# Side-chain swaps in a nanobody against a flavin reductase-like protein

The target was a flavin reductase-like domain-containing protein from Pseudomonadota, possibly represented here by a single domain.

Target sequence: MEFDTRSLRDALGLFVTGVTVITARNEAGVPFGVTANSFNSVSMDPPLILWSLSRASRNVSAFKKAEHFCVHILRENQQELSRRFAMSDIDKFEGMEFEPGAGGVPILPGSAARLECRTYAQHDGGDHVIFLGEVIRIAADHDARPLLFHGGRYAVLSDTINS

The binder was a 122-residue nanobody (VHH), numbered sequentially along its chain rather than by an antibody scheme.

Starting sequence: QVQLQESGGGLVQAGGSLRLSCAASGTIFEDSPYGWYRQAPGKERELVASIISEDFTYYADSVKGRFTISRDNAKNTVYLQMNSLKPEDTAVYYCAVVEPDPYSLDDYKQYWGQGTQVTVSS

This is the structural model for those sequences.
């Protein structure tokens, strides 16, 4: 059995994910960030997470040099923020308020959770780079409902199975 | 499978107006972002305007206040209203639509139209 790229992408899209916006500063201190849904946990000791970024991204070189980054787990009503940070060729931070986090990285308001990370390692992932981060600070709103991505569409949680 | 057809270009005097249209056909998600790009001779293609969602648009600094992007979902058409045109706006204008990958938010595809020439005479 052979498969084409579209069939693989469709099959992978059945796996529902949360949505993140990941922020950092480049060597000139300029803030940058991207939307990603490749986030996953890795380890508790040390506390590690991973995410991956396409080598075609304009941000990949800056992320490879960043010593810190922040992962924002998006809330169900943050679709516009997700779309904004998924775009290329725009000033994503224009008109935005944000606070400095660990290493001075932008902390965006309103997320369901944020994980401030020190870059731990980077690995070759084919047409992506895999980034590992060591979590050094967290904040979470445990009542928040997350933004989901499934089959190329944003979604929200329904009811929990045992609630 | 997605096809985009631009129209509305032409020759116009400085200070004049044009309205570009981008008609989309094929399978497109209703809420896909669209962008207008332009490429002048000897220059790289640059983003001019994007409509990212119904309530969120982006404009390059060089066109802010003069250009307006809008969408008519019933006609699968995106427009670029260009006012107060300047000779430096002369370029081939391209429409593009972004289709998010079914599995990945950072592996999106852009589909491009054939382009329409805009020439602004002084």
């Amino acid at each position: 059995m052979e498969f084409d790229t579209r069939s693989l992408r469709d099959a992978l899209g059945l796996f529902v994910t949360g949505v993140t916006v990941i922020t950092a500063r480049n060597e000139a201190g300029v803030p940058f960030g991207v939307t990603a849904n490749s986030f996953n946990s890795v380890s508790m000791d040390p506390p590690l997470i991973l995410w991956s970024l396409s080598r075609a991204s304009r941000n990949v070189s800056a992320f490879k040099k960043a010593e810190h980054f922040c992962v924002h787990i998006l809330r169900e009503n943050q679709q516009e923020l997700s779309r904004r940070f998924a775009m290329s060729d725009i000033d994503k931070f224009e008109g935005m308020e944000f606070e400095p986090g660990a290493g001075g990285v932008p902390i965006l308001p309103g997320s369901a959770a944020r994980l401030e990370c020190r870059t731990y390692a980077q690995h070759d992932g084919g047409d992506h780079v895999i980034f590992l981060g060591e979590v050094i600070r967290i904040a979470a709103d445990h009542d928040a409902r997350p933004l989901l991505f499934h089959g190329g569409r944003y979604a929200v949680l329904s009811d929990t199975i045992n609630s | 499978q997605v096809q985009l057809q631009e129209s509305g270009g032409g020759l116009v005097q400085a200070g004049g107006s044009l309205r570009l249209s981008c008609a989309a056909s094929g399978t497109i998600f209703e809420d896909s972002p669209y962008g207008w790009y332009r490429q002048a001779p000897g220059k790289e293609r640059e983003l001019v305007a994007s409509i990212i969602s119904e309530d969120f648009t982006y404009y390059a600094d060089s066109v802010k206040g003069r250009f307006t992007i809008s969408r008519d979902n019933a006609k699968n058409t995106v427009y670029l209203q260009m006012n107060s045109l300047k000779p430096e706006d002369t370029a081939v204008y391209y429409c593009a639509v972004v289709e998010p990958d079914p599995y990945s938010l950072d592996d999106y595809k852009q589909y491009w139209g054939q382009g329409t020439q805009v020439t602004v005479s002084s």

The site had two main parts. The nanobody's CDR3 loop lay against target helix residues R9 and L12, loop residue N37 and strand residues including V19, F149 and Y154. CDR1, CDR2 and the framework met the helix and loop running from target E80 to E94.

Each design was compared with its parent, the best sequence up to that point. All structures and binding effects were computed, and none was tested by experiment.

## 1. Y58I

Y58, in CDR2, rested against target I90. With isoleucine there, the design was predicted to bind worse and could not be placed reliably on the target. A short, branched, wholly nonpolar side chain may be a poor match for this loop, where acidic residues flank I90.

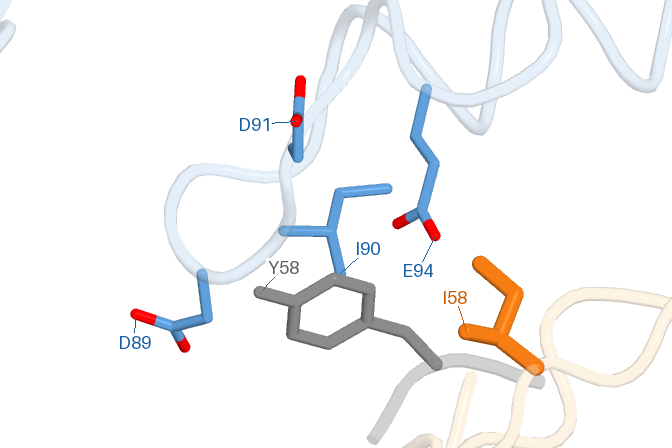
Y58I beside target D89, I90, D91 and E94, with the old side chain gray, the new one orange and target residues blue. Here and below, any dashes link polar atoms that lie close in one sampled model; the text follows the consensus of the predictions, so the two can differ.

## 2. D31E+Y58F+S104V

D31 in CDR1 formed a salt bridge with target R83, Y58 lay on target I90, and S104 in CDR3 grazed target N37 and F149. Computed binding went down, and no dependable complex emerged. The swaps lengthened an acid and removed two hydroxyl groups, but their effects could not be separated.

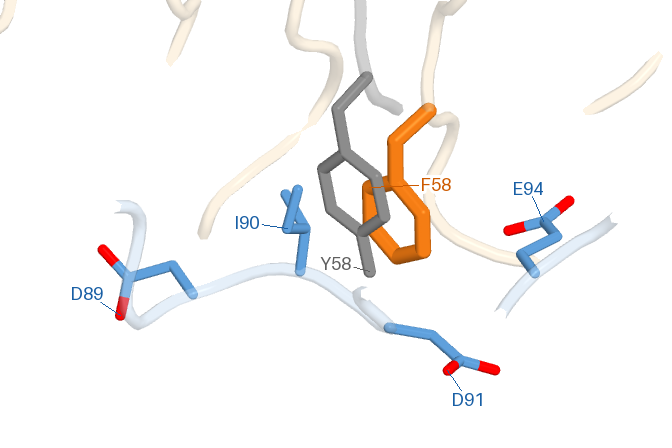
Y58F with target D89, I90, D91 and E94.

## 3. Y103A

The CDR3 residue Y103 leaned on target R9 and L12 and made a backbone hydrogen bond to target N37. Alanine left predicted binding essentially unchanged, and the parent was kept. A103 lost R9 but retained L12 and the backbone bond, while binder D106 gained a hydrogen bond to target H128. The aromatic ring therefore seemed dispensable.

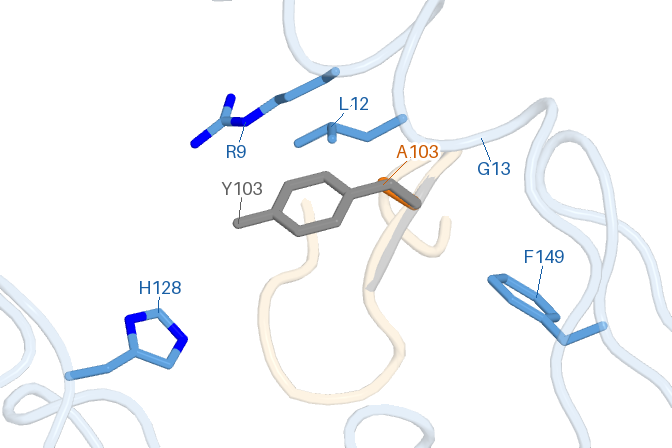
Y103A with target R9, L12, G13, H128 and F149.

## 4. F29W+F56I+D107S

F29 in CDR1 lay against target R153, F56 in CDR2 covered target E80 and R84, and D107 in CDR3 only brushed target R9. The triple swap was inferior by the score and gave no trustworthy binding geometry. A larger ring at 29, a lost ring at 56 or a lost charge at 107 could each have contributed.

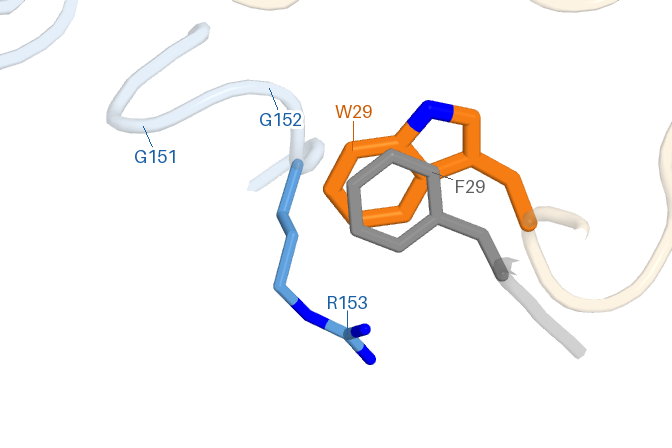
F29W with target G151, G152 and R153.

## 5. I52V

I52, in CDR2, sat against target R83 and M87. Shortening it to valine made no appreciable difference to computed binding, so the parent stayed. V52 preserved both contacts, suggesting that a slightly smaller hydrophobic group sufficed. Elsewhere, binder F29 reached target G152 and binder F56 lost target E80.

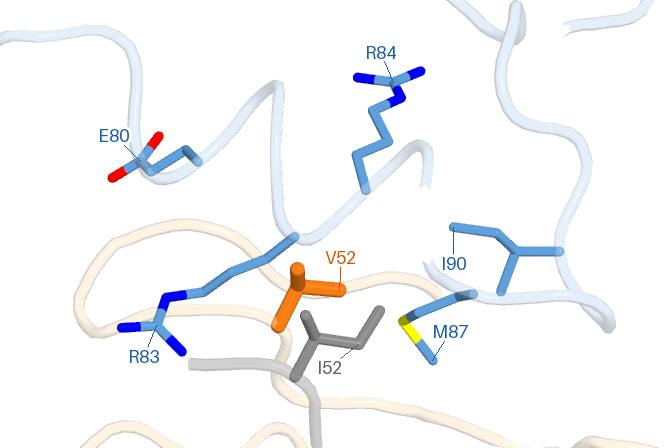
I52V with target E80, R83, R84, M87 and I90.

## 6. V98W

V98, near the start of CDR3, had no persistent contact with the target. Tryptophan was predicted to improve binding, and this design became the parent.

W98 packed against target M87, probably because its broad ring spanned a gap that valine could not. Methionine's flexible, sulfur-containing side chain is a good partner for aromatic rings. The gain came even though binder Y108 lost its hydrogen bond to target S88 and binder K109 came close to the similarly charged target R9.

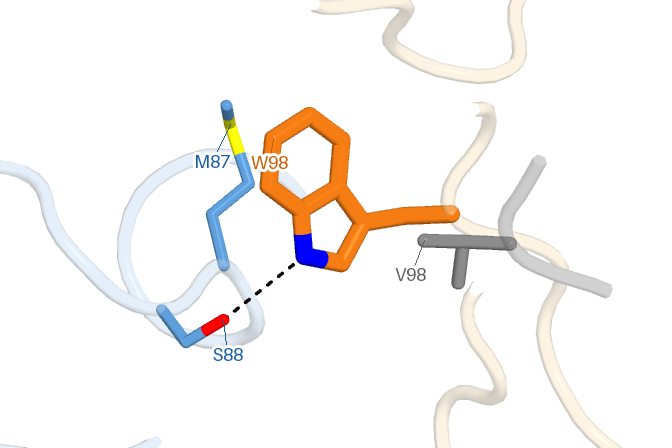
V98W with target M87 and S88.

## 7. S104R

S104 made only glancing contact with target N37 and F149. The arginine variant was level with the parent by the score and was not adopted.

R104 hydrogen-bonded to target H128 and to both the backbone and side chain of target S52. Binder D106 also settled against target L53, and binder D107 bonded to target S54. The cost of desolvating and ordering a long, charged side chain may have offset these additions.

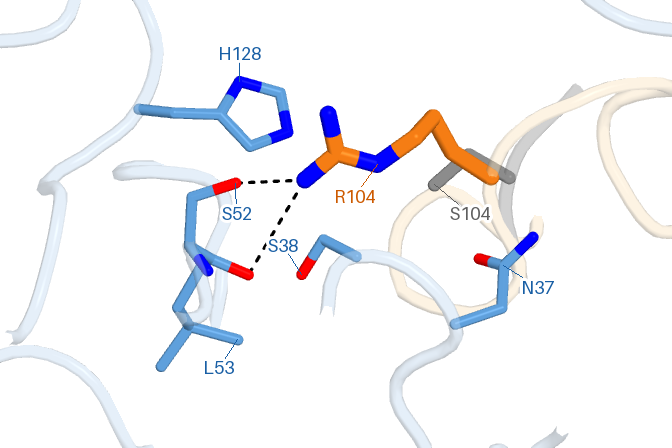
S104R with target N37, S38, S52, L53 and H128.

## 8. D31W+P33F+P100L

In CDR1, D31 paired with target R83, and P33 touched target R83 and M87. P100 in CDR3 lay against target F149. This design was expected to be a much weaker binder and had no reliable placement. It removed a salt bridge, added two bulky rings and replaced two loop-stiffening prolines, so lost attraction, crowding and altered loop shape were all plausible causes.

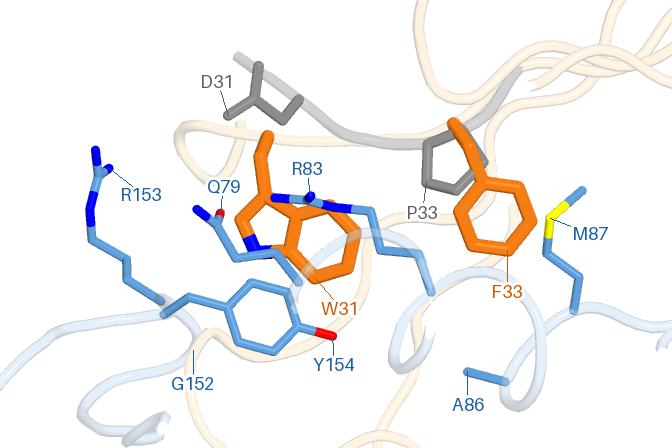
D31W+P33F laid onto the parent's pose, with target residues including R83, A86, M87 and R153.

## 9. W98Q

W98 supplied the parent's aromatic contact with target M87. Glutamine was predicted to impair binding. Q98 scarcely reached M87, and although binder K109 was no longer close to target R9, that relief apparently did not make up for losing the large nonpolar surface.

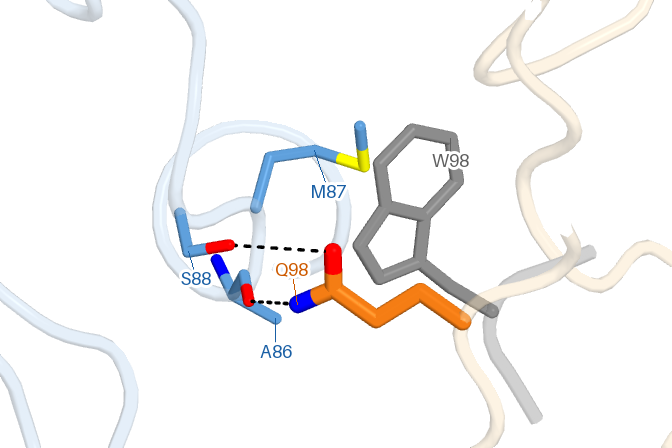
W98Q with target A86, M87 and S88.

## 10. W98E

The same tryptophan, lying against target M87, was next replaced by glutamate. Computed binding fell. E98 still touched M87, but binder Y108 lost target A86, and binder D55 approached target E80, bringing two negative charges together. Taken with valine and glutamine, this suggested that position 98 benefited from a broad hydrophobic face and that merely reaching M87 was insufficient.

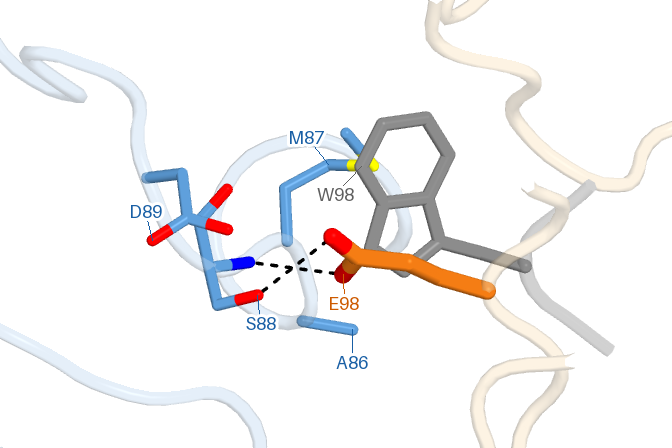
W98E with target A86, M87, S88 and D89.

## 11. I52K

In the current parent, I52 nestled among target R83, R84 and M87. With lysine, the design was predicted to bind far worse, and no credible pose was found. The swap probably forced a positive charge next to two arginines, at a spot where both nonpolar residues, isoleucine and valine, had been accommodated.

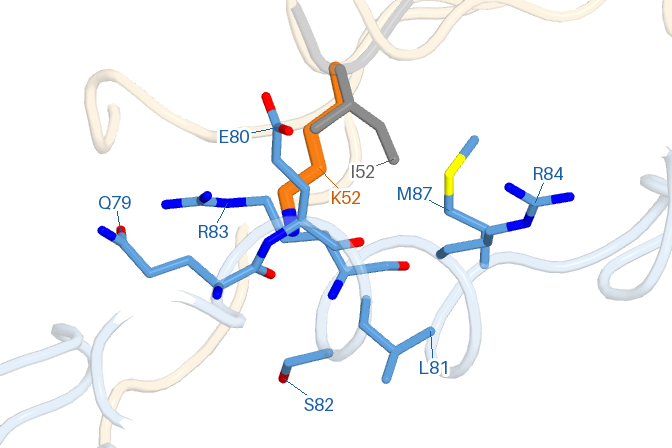
I52K laid onto the parent's pose, with target residues including E80, R83, R84 and M87.

## 12. I28N+S104R+Q110K

Neither I28 in CDR1 nor Q110 in CDR3 had a lasting target contact, and S104 skimmed target N37 and F149. The combination was superior by the score, and all three swaps were carried forward.

N28 lay against target R153, which lost binder F29 but gained a salt bridge with binder D31. K110 formed a salt bridge with target D89. R104 again hydrogen-bonded to target S52 and now rested on H128, while binder D106 and D107 engaged target L53 and S54, respectively. Because S104R alone had been neutral in the same parent, the gain probably required at least one of the other swaps, though neither was tested alone.

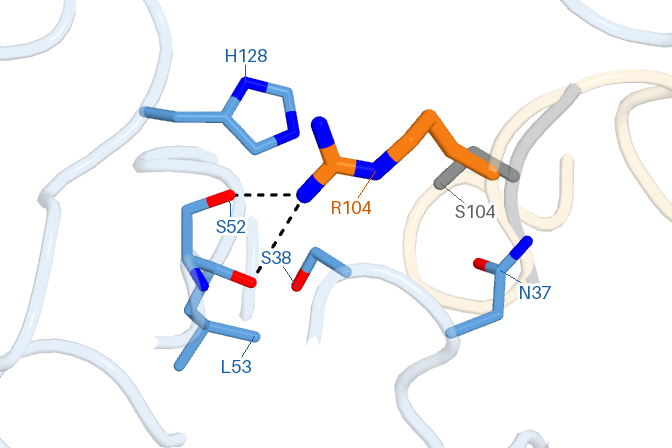
S104R with target N37, S38, S52, L53 and H128.

## 13. Y58Q

Y58 still rested on target I90. The glutamine variant was expected to be a stronger binder and became the new parent.

Q58 hydrogen-bonded to the backbone of target D91 and to target E94, against which it also packed. Binder K64 gave up its salt bridge to E94. A flexible amide apparently suited this acidic loop better than tyrosine's packing did, and the isoleucine tried earlier could not have offered such bonds.

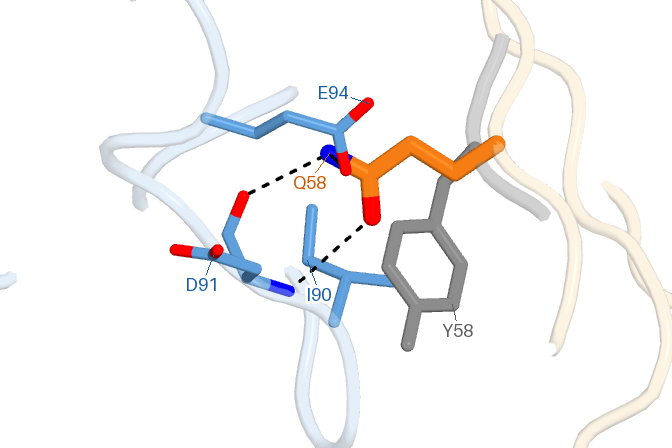
Y58Q with target I90, D91 and E94.

## 14. D107L

By this stage, D107 was hydrogen-bonded to target S54. Leucine had little effect on predicted binding, and the parent was retained. L107 packed against target H128 instead, perhaps trading a polar contact for a nonpolar one of similar value. Binder F56 lost target E80, and binder K109 moved away from target R9.

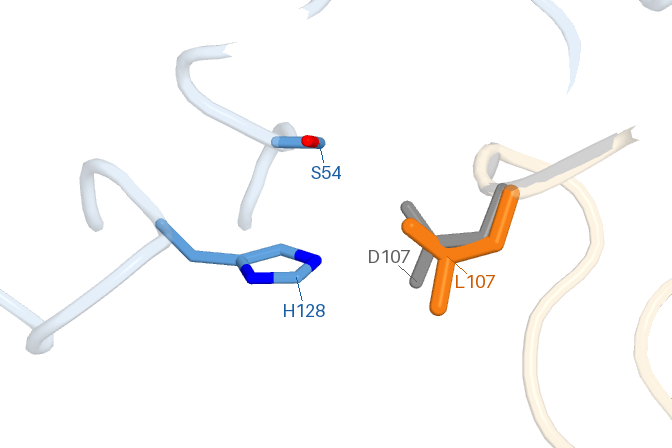
D107L with target S54 and H128.

## 15. I52V+Y103M+Y108G

I52 contacted target E80, R83, R84 and M87. Y103 lay on target R9 and L12 with its backbone bonded to target N37, and Y108 in CDR3 touched target A86. Computed binding held steady, and the swaps were not kept.

V52 lost only R84, M103 retained L12 and the backbone bond, and G108 made no lasting contact. Binder D107 switched its hydrogen bond from target S54 to H128, and binder K109 drew away from target R9. Both tyrosine rings appeared expendable, although compensation among the swaps remained possible.

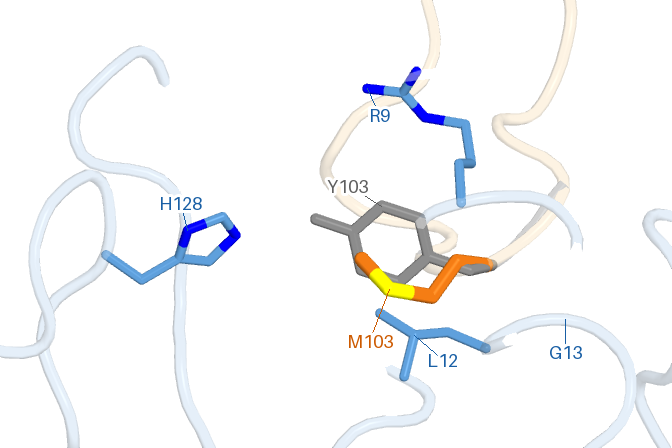
Y103M with target R9, L12, G13 and H128.

## 16. I52V+P100L+Y103M

I52 again began against target E80, R83, R84 and M87, and Y103 against target R9, L12 and N37. P100 had no stable target contact in this parent. The three swaps together were predicted to impair binding.

V52 and M103 behaved as in design 15, and L100 reached target F149. Binder D107 gained a bond to target H128, but binder P33 lost target R83 and binder L105 lost target Y154. Comparison with design 15 cast suspicion on P100L, perhaps because proline helped shape CDR3, though the two designs also differed at position 108.

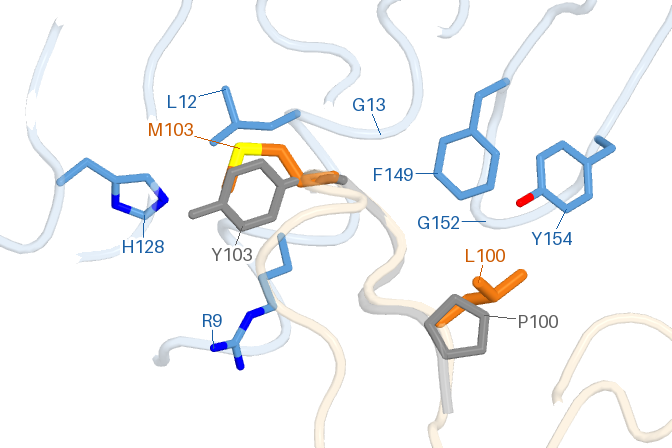
Y103M+P100L with target residues including R9, L12, F149 and Y154.

## 17. Y103V+R104K+D106S

Y103 contacted target R9, L12 and N37, and R104 hydrogen-bonded to target S52. D106 lay on target L53 and bonded to target H128 and the S54 backbone. The variant was predicted to bind about as well as the parent, which was kept.

V103 preserved the tyrosine's contacts, K104 rested on target H128, and S106 made only faint contacts. Binder D107 lost its bond to target S54, while binder K109 left the vicinity of target R9. Shedding so many hydrogen bonds at no evident cost suggested that this polar network contributed little overall.

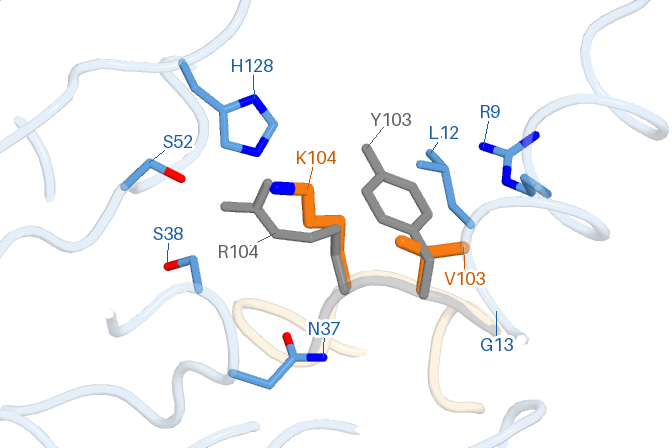
Y103V+R104K with target residues including R9, L12, N37, S52 and H128.

## The final design

The best sequence was design 13, which carried I28N+Y58Q+V98W+S104R+Q110K. It was predicted to bind far better than the starting nanobody, and its interface was modeled with confidence.

Final sequence: QVQLQESGGGLVQAGGSLRLSCAASGTNFEDSPYGWYRQAPGKERELVASIISEDFTQYADSVKGRFTISRDNAKNTVYLQMNSLKPEDTAVYYCAVWEPDPYRLDDYKKYWGQGTQVTVSS

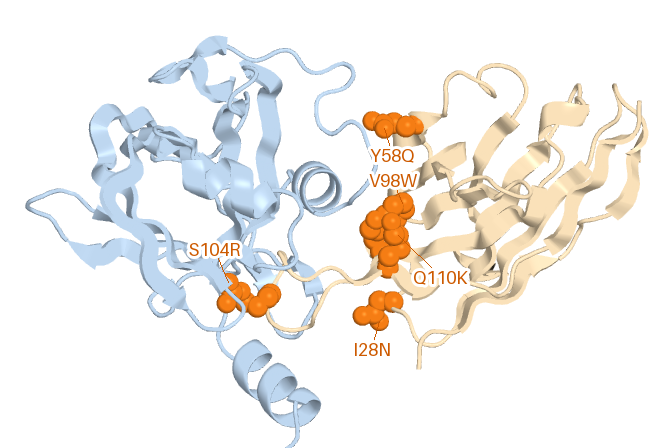
The final complex, with the target pale blue, the binder pale orange and side chains that differ from the start as orange spheres.

## What the predictions favored

The clearest preferences lay along target E80 to E94. The predictions favored a large aromatic at binder position 98 against target M87, a compact hydrophobic residue at 52 beside target R83 and M87, and a flexible amide at 58 bonding to target D91 and E94. The best design also paired binder D31 with target R83 and R153, and binder K110 with target D89, although neither residue was tested alone.

In CDR3, binder L105 occupied a largely hydrophobic patch formed by target V19, T35, F149 and Y154, and backbone hydrogen bonds tied the loop to target N37 and G152. L105 was never varied, so its importance was inferred from structure alone. Position 103 tolerated several nonpolar side chains, and extra hydrogen bonds around target S52, S54 and H128 brought no clear predicted benefit.

The predictions argued most strongly against lysine at binder position 52, and also against glutamine or glutamate at 98 and isoleucine at 58. Bulky rings at 31 and 33 and leucine at 100 were suspect as well, but only on evidence from combined swaps.